Engineer: What is the target, and where is its site?

Analyst: It is a DUF2922 domain-containing protein from Bacillales, possibly just one domain of it. The site spans a helix and the neighbouring strands and loops.

Engineer: The target sequence is: MAKTLELNFMTETGKVSRLAIDNPKEPIDQAVVKQSMEQIIASNAFHSPNGNYTAVESARVIERNVTDYEIV

The starting antibody Fv is: VH: DVQLVESGGGLVQPGGSRKLSCAASGFTFSDYGMHWVRQAPEKGLEWVAYISYDGSEKYYADTVKGRFTISRDNPKNTLFLQMTSLRSEDTAMYYCARDRTPGLKFQGIFAVWGAGTTVTVSS VL: DIQLTQSPASLAVSLGQRVTISCRASESGLLGFMNLIQWYQQKPGQPPKLLIYANSNLESGVPARFSGSGSGTDFSLNIHPVEEDDIAMYFCQQNSNLSATFGGGTKLEIK

Backbone model:
């Protein structure tokens, strides 16, 4: 139901940093995601405790589904 | 000096074809993605097409899909735009533009431009 | 499709004044999350020239009197102080979804 797109970036220290996007616009296209991550790196708009982003590492979509049970 | 020089424009009849060329110099052409961008007097700037540095990816504006083909000859430092089924609304100055970042695919930041070549589609 | 609306369409200012040109995006193009906006200057008879990329980054060789700002859907190009060499058209541009779109342009004149 609710989706989060997690973008993982390499940073200047070599550690991975994550940027999470709630309710990403669908459809989620791998080529568009990769291009977007490269654009985010080039923008220098994001800082992490480990420095600026330097490279794409990985991305994933997380979908949380909840089923409520009535216990009577 | 980094330079892009377009050629191949001119007058063409509706339904006709034309191939534009862009000669690049002063940089390693095969490191950069390339674009065509056009400008009509009344419509302003419109991105037309992209080809990746190695030619492996091509993208087109919806207005030209199926009619225009972008290509490149990296050994000859030349970018091409093959236009077919030309319409009056294709009348514009056509610019060759270099993407800003070497070694990446589509970024869409037009850092270097040629002077343009004019295509006029008229009866 | 992301549409970019520039305002004003034209303006005339005195030398030394501050100019602000606005660009509004119809939505967040980059993954539905944000926009990255480029700014170009086009003088009469010349091709466009890149001034600002990714909202606020000044392109090498561009005078520091040009600056870009904004976030979300609202972006601005600022010119201060305006000089005579700044007579031109100005365009904003976005680069999401393996495509690009330009704003309609803003004409700057000096009184």
């Amino acid at each position: 139901m609710a989706k989060t797109l997690e973008l993982n970036f390499m940073t200047e220290t070599g550690k991975v940093s994550r940027l999470a996007i709630d309710n990403p616009k669908e459809p989620i296209d791998q080529a568009v995601v990769k291009q977007s991550m490269e654009q985010i790196i080039a923008s220098n708009a994001f800082h992490s405790p480990n420095g600026n982003y330097t490279a794409v590492e990985s991305a994933r979509v997380i979908e949380r589904n909840v089923t409520d049970y009535e216990i009577v | 000096d980094v330079q892009l020089v377009e050629s191949g424009g001119g007058l063409v009849q509706p339904g006709g074809s034309r191939k534009l060329s862009c000669a690049a110099s002063g940089f390693t052409f095969s490191d950069y993605g390339m674009h065509w961008v056009r400008q009509a007097p009344e419509k302003g700037l419109e991105w037309v097409a992209y080809i990746s540095y190695d030619g492996s990816e091509k993208y087109y504006a919806d207005t030209v899909k199926g009619r225009f083909t972008i290509s490149r000859d990296n050994p000859k430092n030349t970018l091409f735009l093959q236009m077919t089924s030309l319409r009056s609304e294709d009348t514009a100055m056509y610019y060759c533009a270099r993407d800003r970042t070497p070694g990446l695919k589509f970024q869409g930041i037009f850092a270097v431009w040629g002077a343009g070549t004019t295509v006029t589609v008229s009866s | 499709d992301i549409q970019l609306t520039q305002s004003p369409a034209s303006l005339a200012v005195s030398l030394g004044q501050r100019v602000t040109i606005s660009c509004r995006a119809s939505e967040s193009g980059l993954l539905g999350f944000m926009n990255l906006i480029q700014w170009y200057q086009q003088k009469p008879g010349q091709p466009p020239k890149l001034l600002i990329y990714a909202n606020s980054n000044l392109e090498s060789g561009v005078p520091a009197r040009f600056s870009g700002s904004g976030s979300g859907t609202d972006f601005s190009l600022n010119i201060h102080p305006v000089e005579e060499d700044d007579i031109a058209m100005y365009f904003c541009q976005q680069n999401s979804n393996l495509s690009a779109t330009f704003g309609g342009g803003t004409k700057l004149e000096i009184k």

How should I read the results?

Analyst: Structures and outcomes alike are computed, with each effect resting on a predicted interface score that no experiment has confirmed. Numbering is sequential along each chain. Antibody residues are marked heavy or light, and all others are the target's.

Engineer: The starting design is the current lead. What does light L31W+M34Y+N97M do?

Analyst: It gives a large predicted loss. In CDR-L1, light Trp31 keeps the leucine's contacts and adds Pro24 and Val32, while light Tyr34 rests on Phe46 as methionine did. Light Met97, in CDR-L3, packs against Val32. However, light Leu30 leaves Ser36, light Leu36 leaves Gln39, and light Asn95 loses its hydrogen bond to Gln35. The added bulk may displace its neighbours.

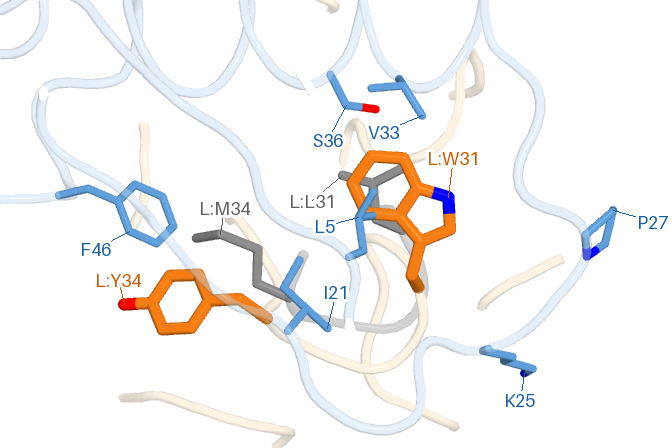
Light L31W and M34Y near target Leu5, Ile21, Lys25 and Phe46, with old side chains gray, new ones orange and target residues blue. Throughout, dashed lines are the polar contacts of just the one model drawn; the discussion ignores those that don't recur across predictions.

Engineer: And light L30I+L31I+L98I?

Analyst: That is inferior by the score. In CDR-L1, light Ile30 loses Ile40 and only grazes Ser36. Light Ile31 keeps just Ser36, giving up Leu5, Ile21, Val33 and a backbone hydrogen bond with Lys25. In CDR-L3, light Ile98 adds Ala31 but loses its bond to Gln35. Isoleucine is as hydrophobic as leucine but branches nearer the backbone, so shape probably matters.

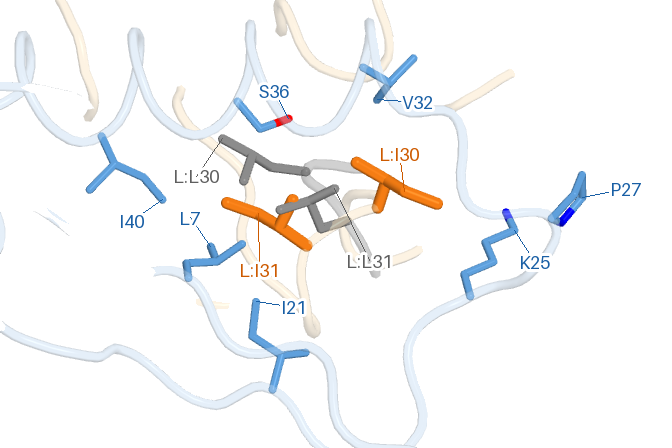
Light L31I and L30I near target Ile21, Lys25, Ser36 and Ile40.

Engineer: What about light L36Y+N57Y+N95Y?

Analyst: The predicted loss is large. In the current lead, light Leu36 in CDR-L1 lies against Gln39 and Ser43, light Asn57 in CDR-L2 hydrogen-bonds to the Ser43 backbone, and light Asn95 in CDR-L3 bonds to Gln35 and Gln39. The tyrosine variant has no reliable placement, so crowding along the helix is only a guess.

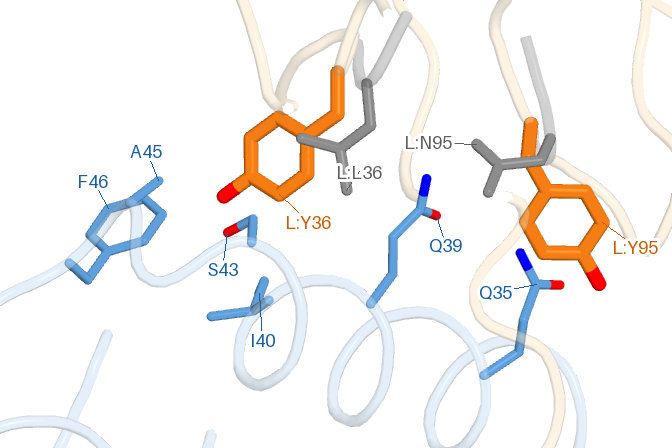
Light L36Y and N95Y near target Gln35, Gln39 and Ser43.

Engineer: How does light Y53Q+L98G fare?

Analyst: It is far inferior by the score, and its position on the target is uncertain. Light Tyr53, in the framework, only brushed Ala42, whereas light Leu98 covered Val32 and Gln35. Glycine removes that side chain and loosens the backbone, a plausible cost, though either substitution could be responsible.

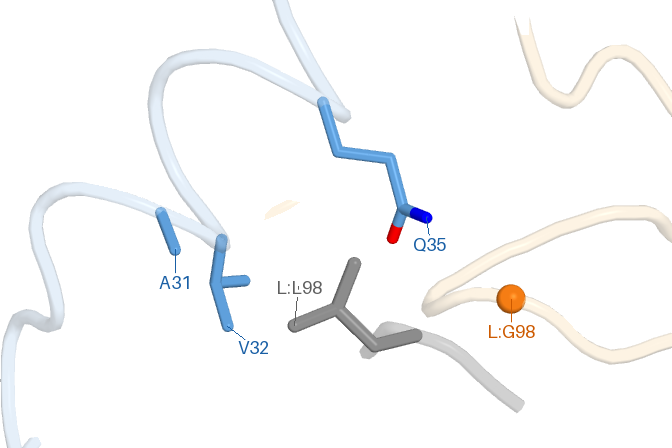
Light L98G beside target Ala31, Val32 and Gln35.

Engineer: What comes of heavy E57N with light F33L+N97D?

Analyst: A predicted loss. Heavy Asn57, in CDR-H2, skims Gln35, where the glutamate had no steady partner. Light Leu33, in CDR-L1, keeps the phenylalanine's contacts with Leu19, Ile21 and Phe46 and adds Ile40. Light Asp97 drops faint contacts with Val32 and Gln35. These changes don't clearly explain the result.

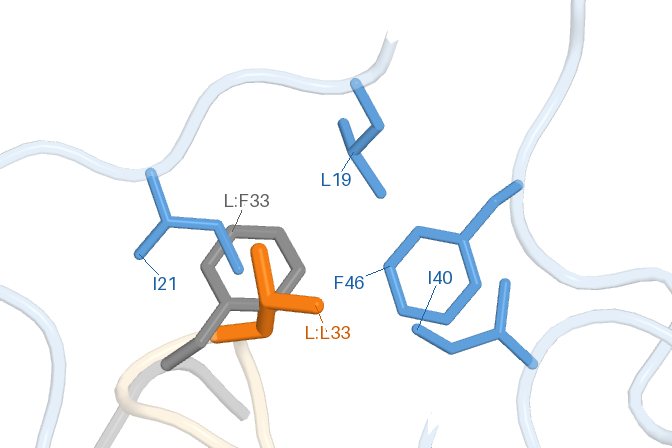
Light F33L among target Leu19, Ile21, Ile40 and Phe46.

Engineer: And heavy I109F with light N95V?

Analyst: This round brings a predicted gain and becomes the current lead. In CDR-H3, heavy Ile109 had no steady contact, but phenylalanine reaches Gln39, Ala42 and Ser43. Light Val95 swaps hydrogen bonds with Gln35 and Gln39 for packing against them. Heavy Glu57 also forms a salt bridge with Lys34, and heavy Leu104 gains Ile41 and Ala42. Broader coverage of the helix may outweigh the lost bonds.

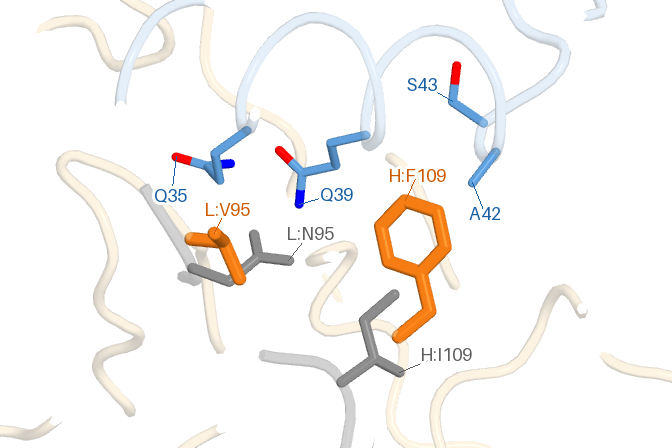
Light N95V and heavy I109F near target Gln35, Gln39, Ala42 and Ser43.

Engineer: What does heavy L104I+F106K do to that design?

Analyst: It produces a large predicted loss. Both sit in CDR-H3, where heavy Leu104 lay on Glu38, Ile41 and Ala42, and heavy Phe106 on Gln35. The variant cannot be placed with confidence. Altered branching, or a charge replacing a flat ring, might spoil the fit.

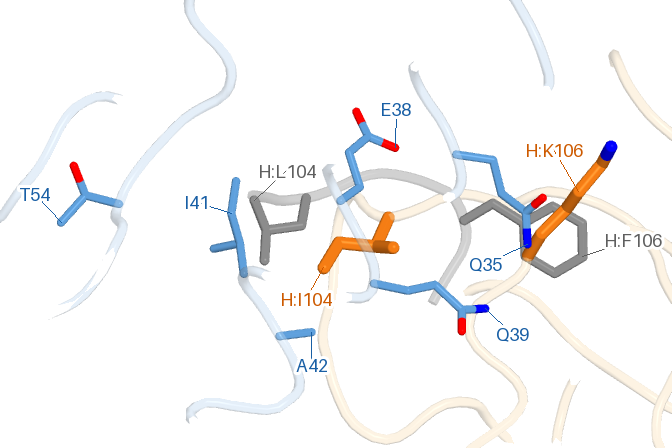
Heavy L104I and F106K near target Gln35, Glu38, Ile41 and Ala42.

Engineer: What about light L31F+F33Y?

Analyst: The pair is superior by the score and is carried forward. Light Phe31 retains Leu5, Val32, Val33 and the Lys25 backbone bond, and adds Pro24 and Ile28. Light Tyr33 keeps Leu19, Ile21 and Phe46. Phenylalanine seems to fill this hydrophobic patch better than leucine, although the earlier variant with tryptophan warns against assuming that bigger is better.

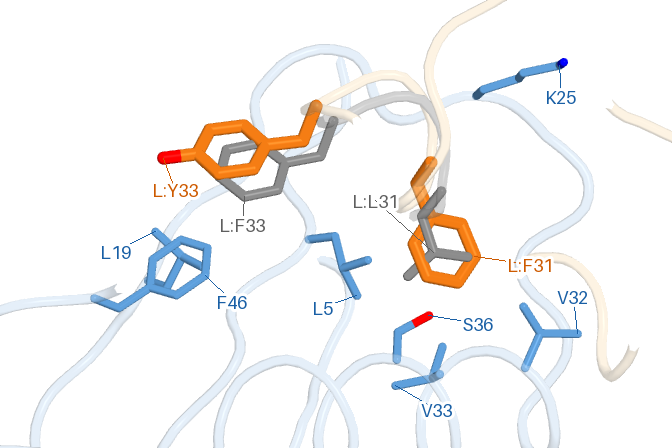
Light L31F and F33Y near target Leu5, Leu19, Val32, Val33 and Phe46.

Engineer: How does light L30N+L98F compare?

Analyst: By the score, it is far inferior. Light Asn30 trades packing on Ser36 and Ile40 for a Ser36 hydrogen bond and contact with Val32. Light Phe98 keeps Ala31, Val32 and Gln35 and adds a backbone bond to Gln35. Meanwhile, the heavy chain loses its Lys34 salt bridge and some packing on Glu38 and Gln35, so the new bonds may come at the expense of the wider fit.

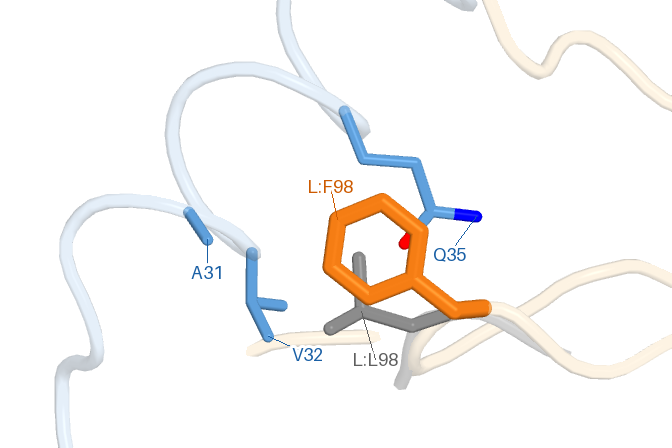
Light L98F beside target Ala31, Val32 and Gln35.

Engineer: And heavy K105S+F109Y with light N97M?

Analyst: That yields a predicted gain, making it the current lead. In CDR-H3, heavy Lys105 held a positive charge near Lys34. Serine hydrogen-bonds to that lysine instead and keeps the backbone bond to Glu38, probably relieving repulsion. Heavy Tyr109 stays on Ala42 and Ser43 and bonds to the Gln39 backbone. Light Met97 packs on Val32, and light Tyr53 gains a bond to Asn44. Light N97M also appeared in a losing round, so its own contribution is unclear.

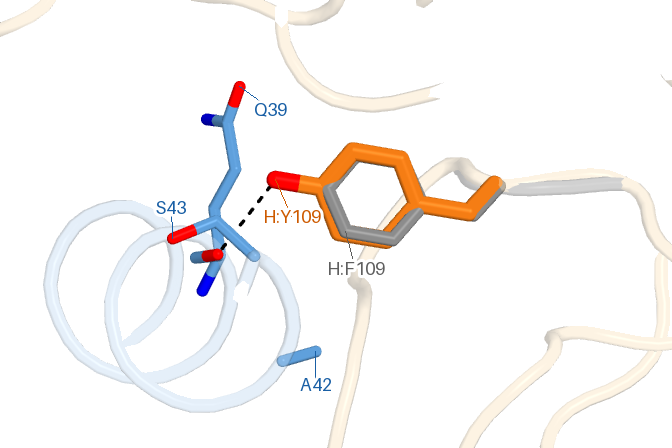
Heavy F109Y beside target Gln39, Ala42 and Ser43.

Engineer: What happens with heavy F106M and light L98Y?

Analyst: A large predicted loss follows, with no dependable pose. Heavy Phe106 and light Leu98 both rested on Gln35, the latter also on Ala31 and Val32. Removing one ring and adding another may upset the fit around that glutamine.

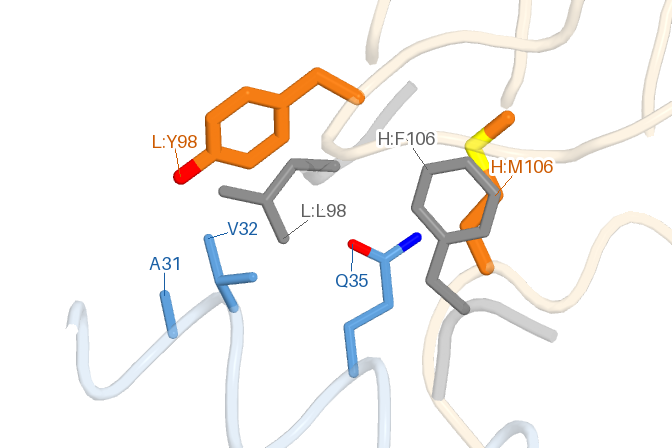
Light L98Y and heavy F106M near target Ala31, Val32 and Gln35.

Engineer: And heavy L104M with light L30R+S96R?

Analyst: The combination is far inferior by the score. Heavy Met104 keeps the leucine's contacts. Light Arg30 abandons Ser36 and Ile40 for a bond to the Pro27 backbone. In CDR-L3, light Ser96 only grazed Gln35, and arginine there brings positive charge close to Lys25. Light Phe31 also loses Pro24, Ile28 and its Lys25 bond. Repulsion and a displaced CDR-L1 are plausible causes.

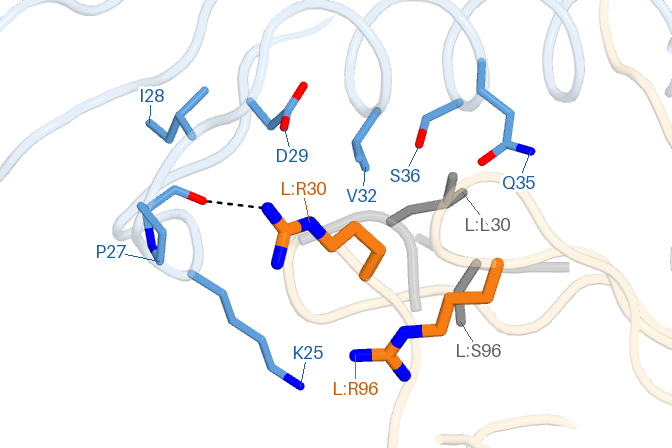
Light L30R and S96R near target Lys25, Pro27, Gln35 and Ser36.

Engineer: What about light E27W+S28D+M34V?

Analyst: Those CDR-L1 substitutions give a large predicted loss. Light Trp27 forfeits the glutamate's salt bridge with Lys25, though light Asp28 forms one where serine hardly touched. Light Val34 scarcely reaches Phe46, and light Tyr53 loses its Asn44 bond. Moving the salt bridge apparently cannot make up for the other changes.

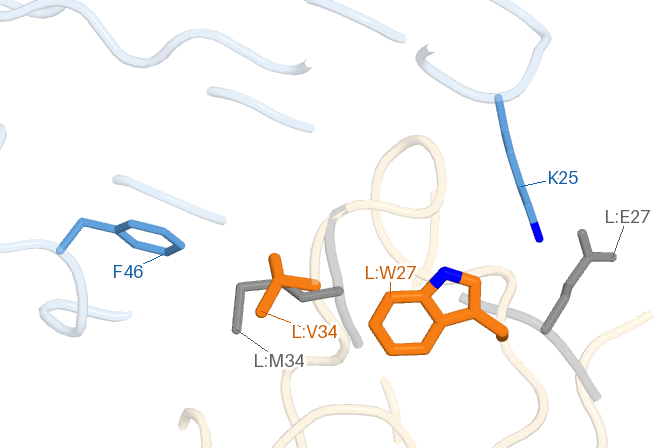
Light E27W and M34V near target Lys25 and Phe46.

Engineer: How does heavy Y109E with light F31L fare?

Analyst: It is inferior by the score. Heavy Glu109 loses the Gln39 bond and only brushes Ala42 and Ser43. Light Leu31 keeps Val32, Val33 and the Lys25 bond but gives up Leu5, Pro24 and Ile28. This supports rings at both positions without separating their effects.

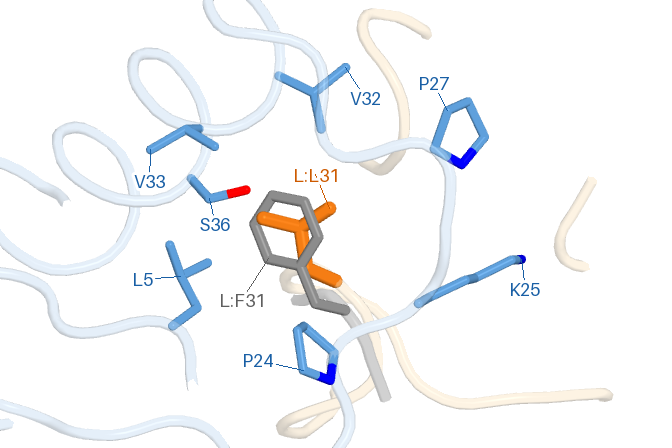
Light F31L near target Leu5, Pro24, Lys25, Val32 and Val33.

Engineer: And heavy S105E with light V95N?

Analyst: The result is a large predicted loss. Heavy Glu105 makes a salt bridge with Lys34 but sits near the negative Glu38, and heavy Glu57 loses its own bridge to Lys34. Light Asn95 recovers the bonds to Gln35 and Gln39 that valine lacked. With both charges nearby on the target, heavy position 105 may be best left neutral.

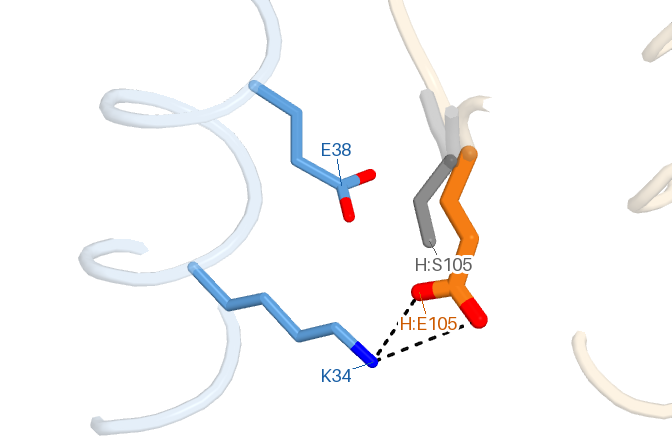
Heavy S105E beside target Lys34 and Glu38.

Engineer: Which design is best overall?

Analyst: The one with heavy K105S+I109Y and light L31F+F33Y+N95V+N97M. It is far superior to the start by the score, and its predicted interface is confident.

Its sequence is: VH: DVQLVESGGGLVQPGGSRKLSCAASGFTFSDYGMHWVRQAPEKGLEWVAYISYDGSEKYYADTVKGRFTISRDNPKNTLFLQMTSLRSEDTAMYYCARDRTPGLSFQGYFAVWGAGTTVTVSS VL: DIQLTQSPASLAVSLGQRVTISCRASESGLFGYMNLIQWYQQKPGQPPKLLIYANSNLESGVPARFSGSGSGTDFSLNIHPVEEDDIAMYFCQQVSMLSATFGGGTKLEIK

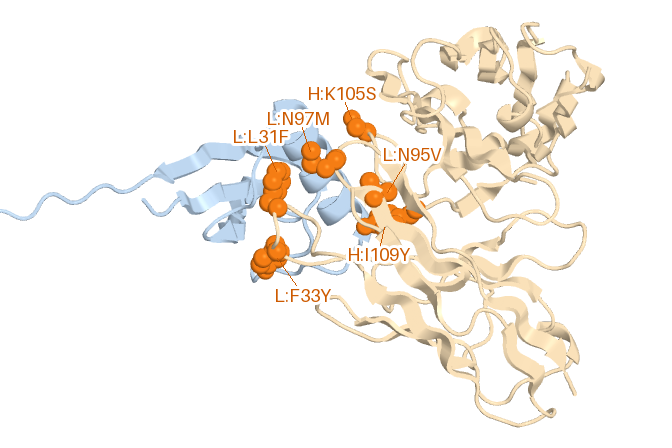
The whole final complex, with the target pale blue, the binder pale orange and side chains that differ from the start as orange spheres.

Engineer: So what does this target want from a binder?

Analyst: The predictions favor close hydrophobic packing, although grouped substitutions leave individual credit uncertain. In CDR-L1, that means light Phe31 against Leu5, Pro24, Ile28, Val32 and Val33, light Tyr33 and Met34 at Phe46, and light Leu30 on Ile40. Along the helix, they favor heavy Leu104, Phe106 and Tyr109, with light Val95 and Leu98. Acidic light Glu27 and heavy Glu57 meet Lys25 and Lys34, while small, neutral heavy Ser105 suits the spot by Lys34 and Glu38.

The predictions discourage charge at heavy position 105, positive charge near Lys25, and replacing light Leu30 or Leu98, since every variant doing so lost ground. They also caution against adding hydrogen bonds at the expense of the surrounding packing.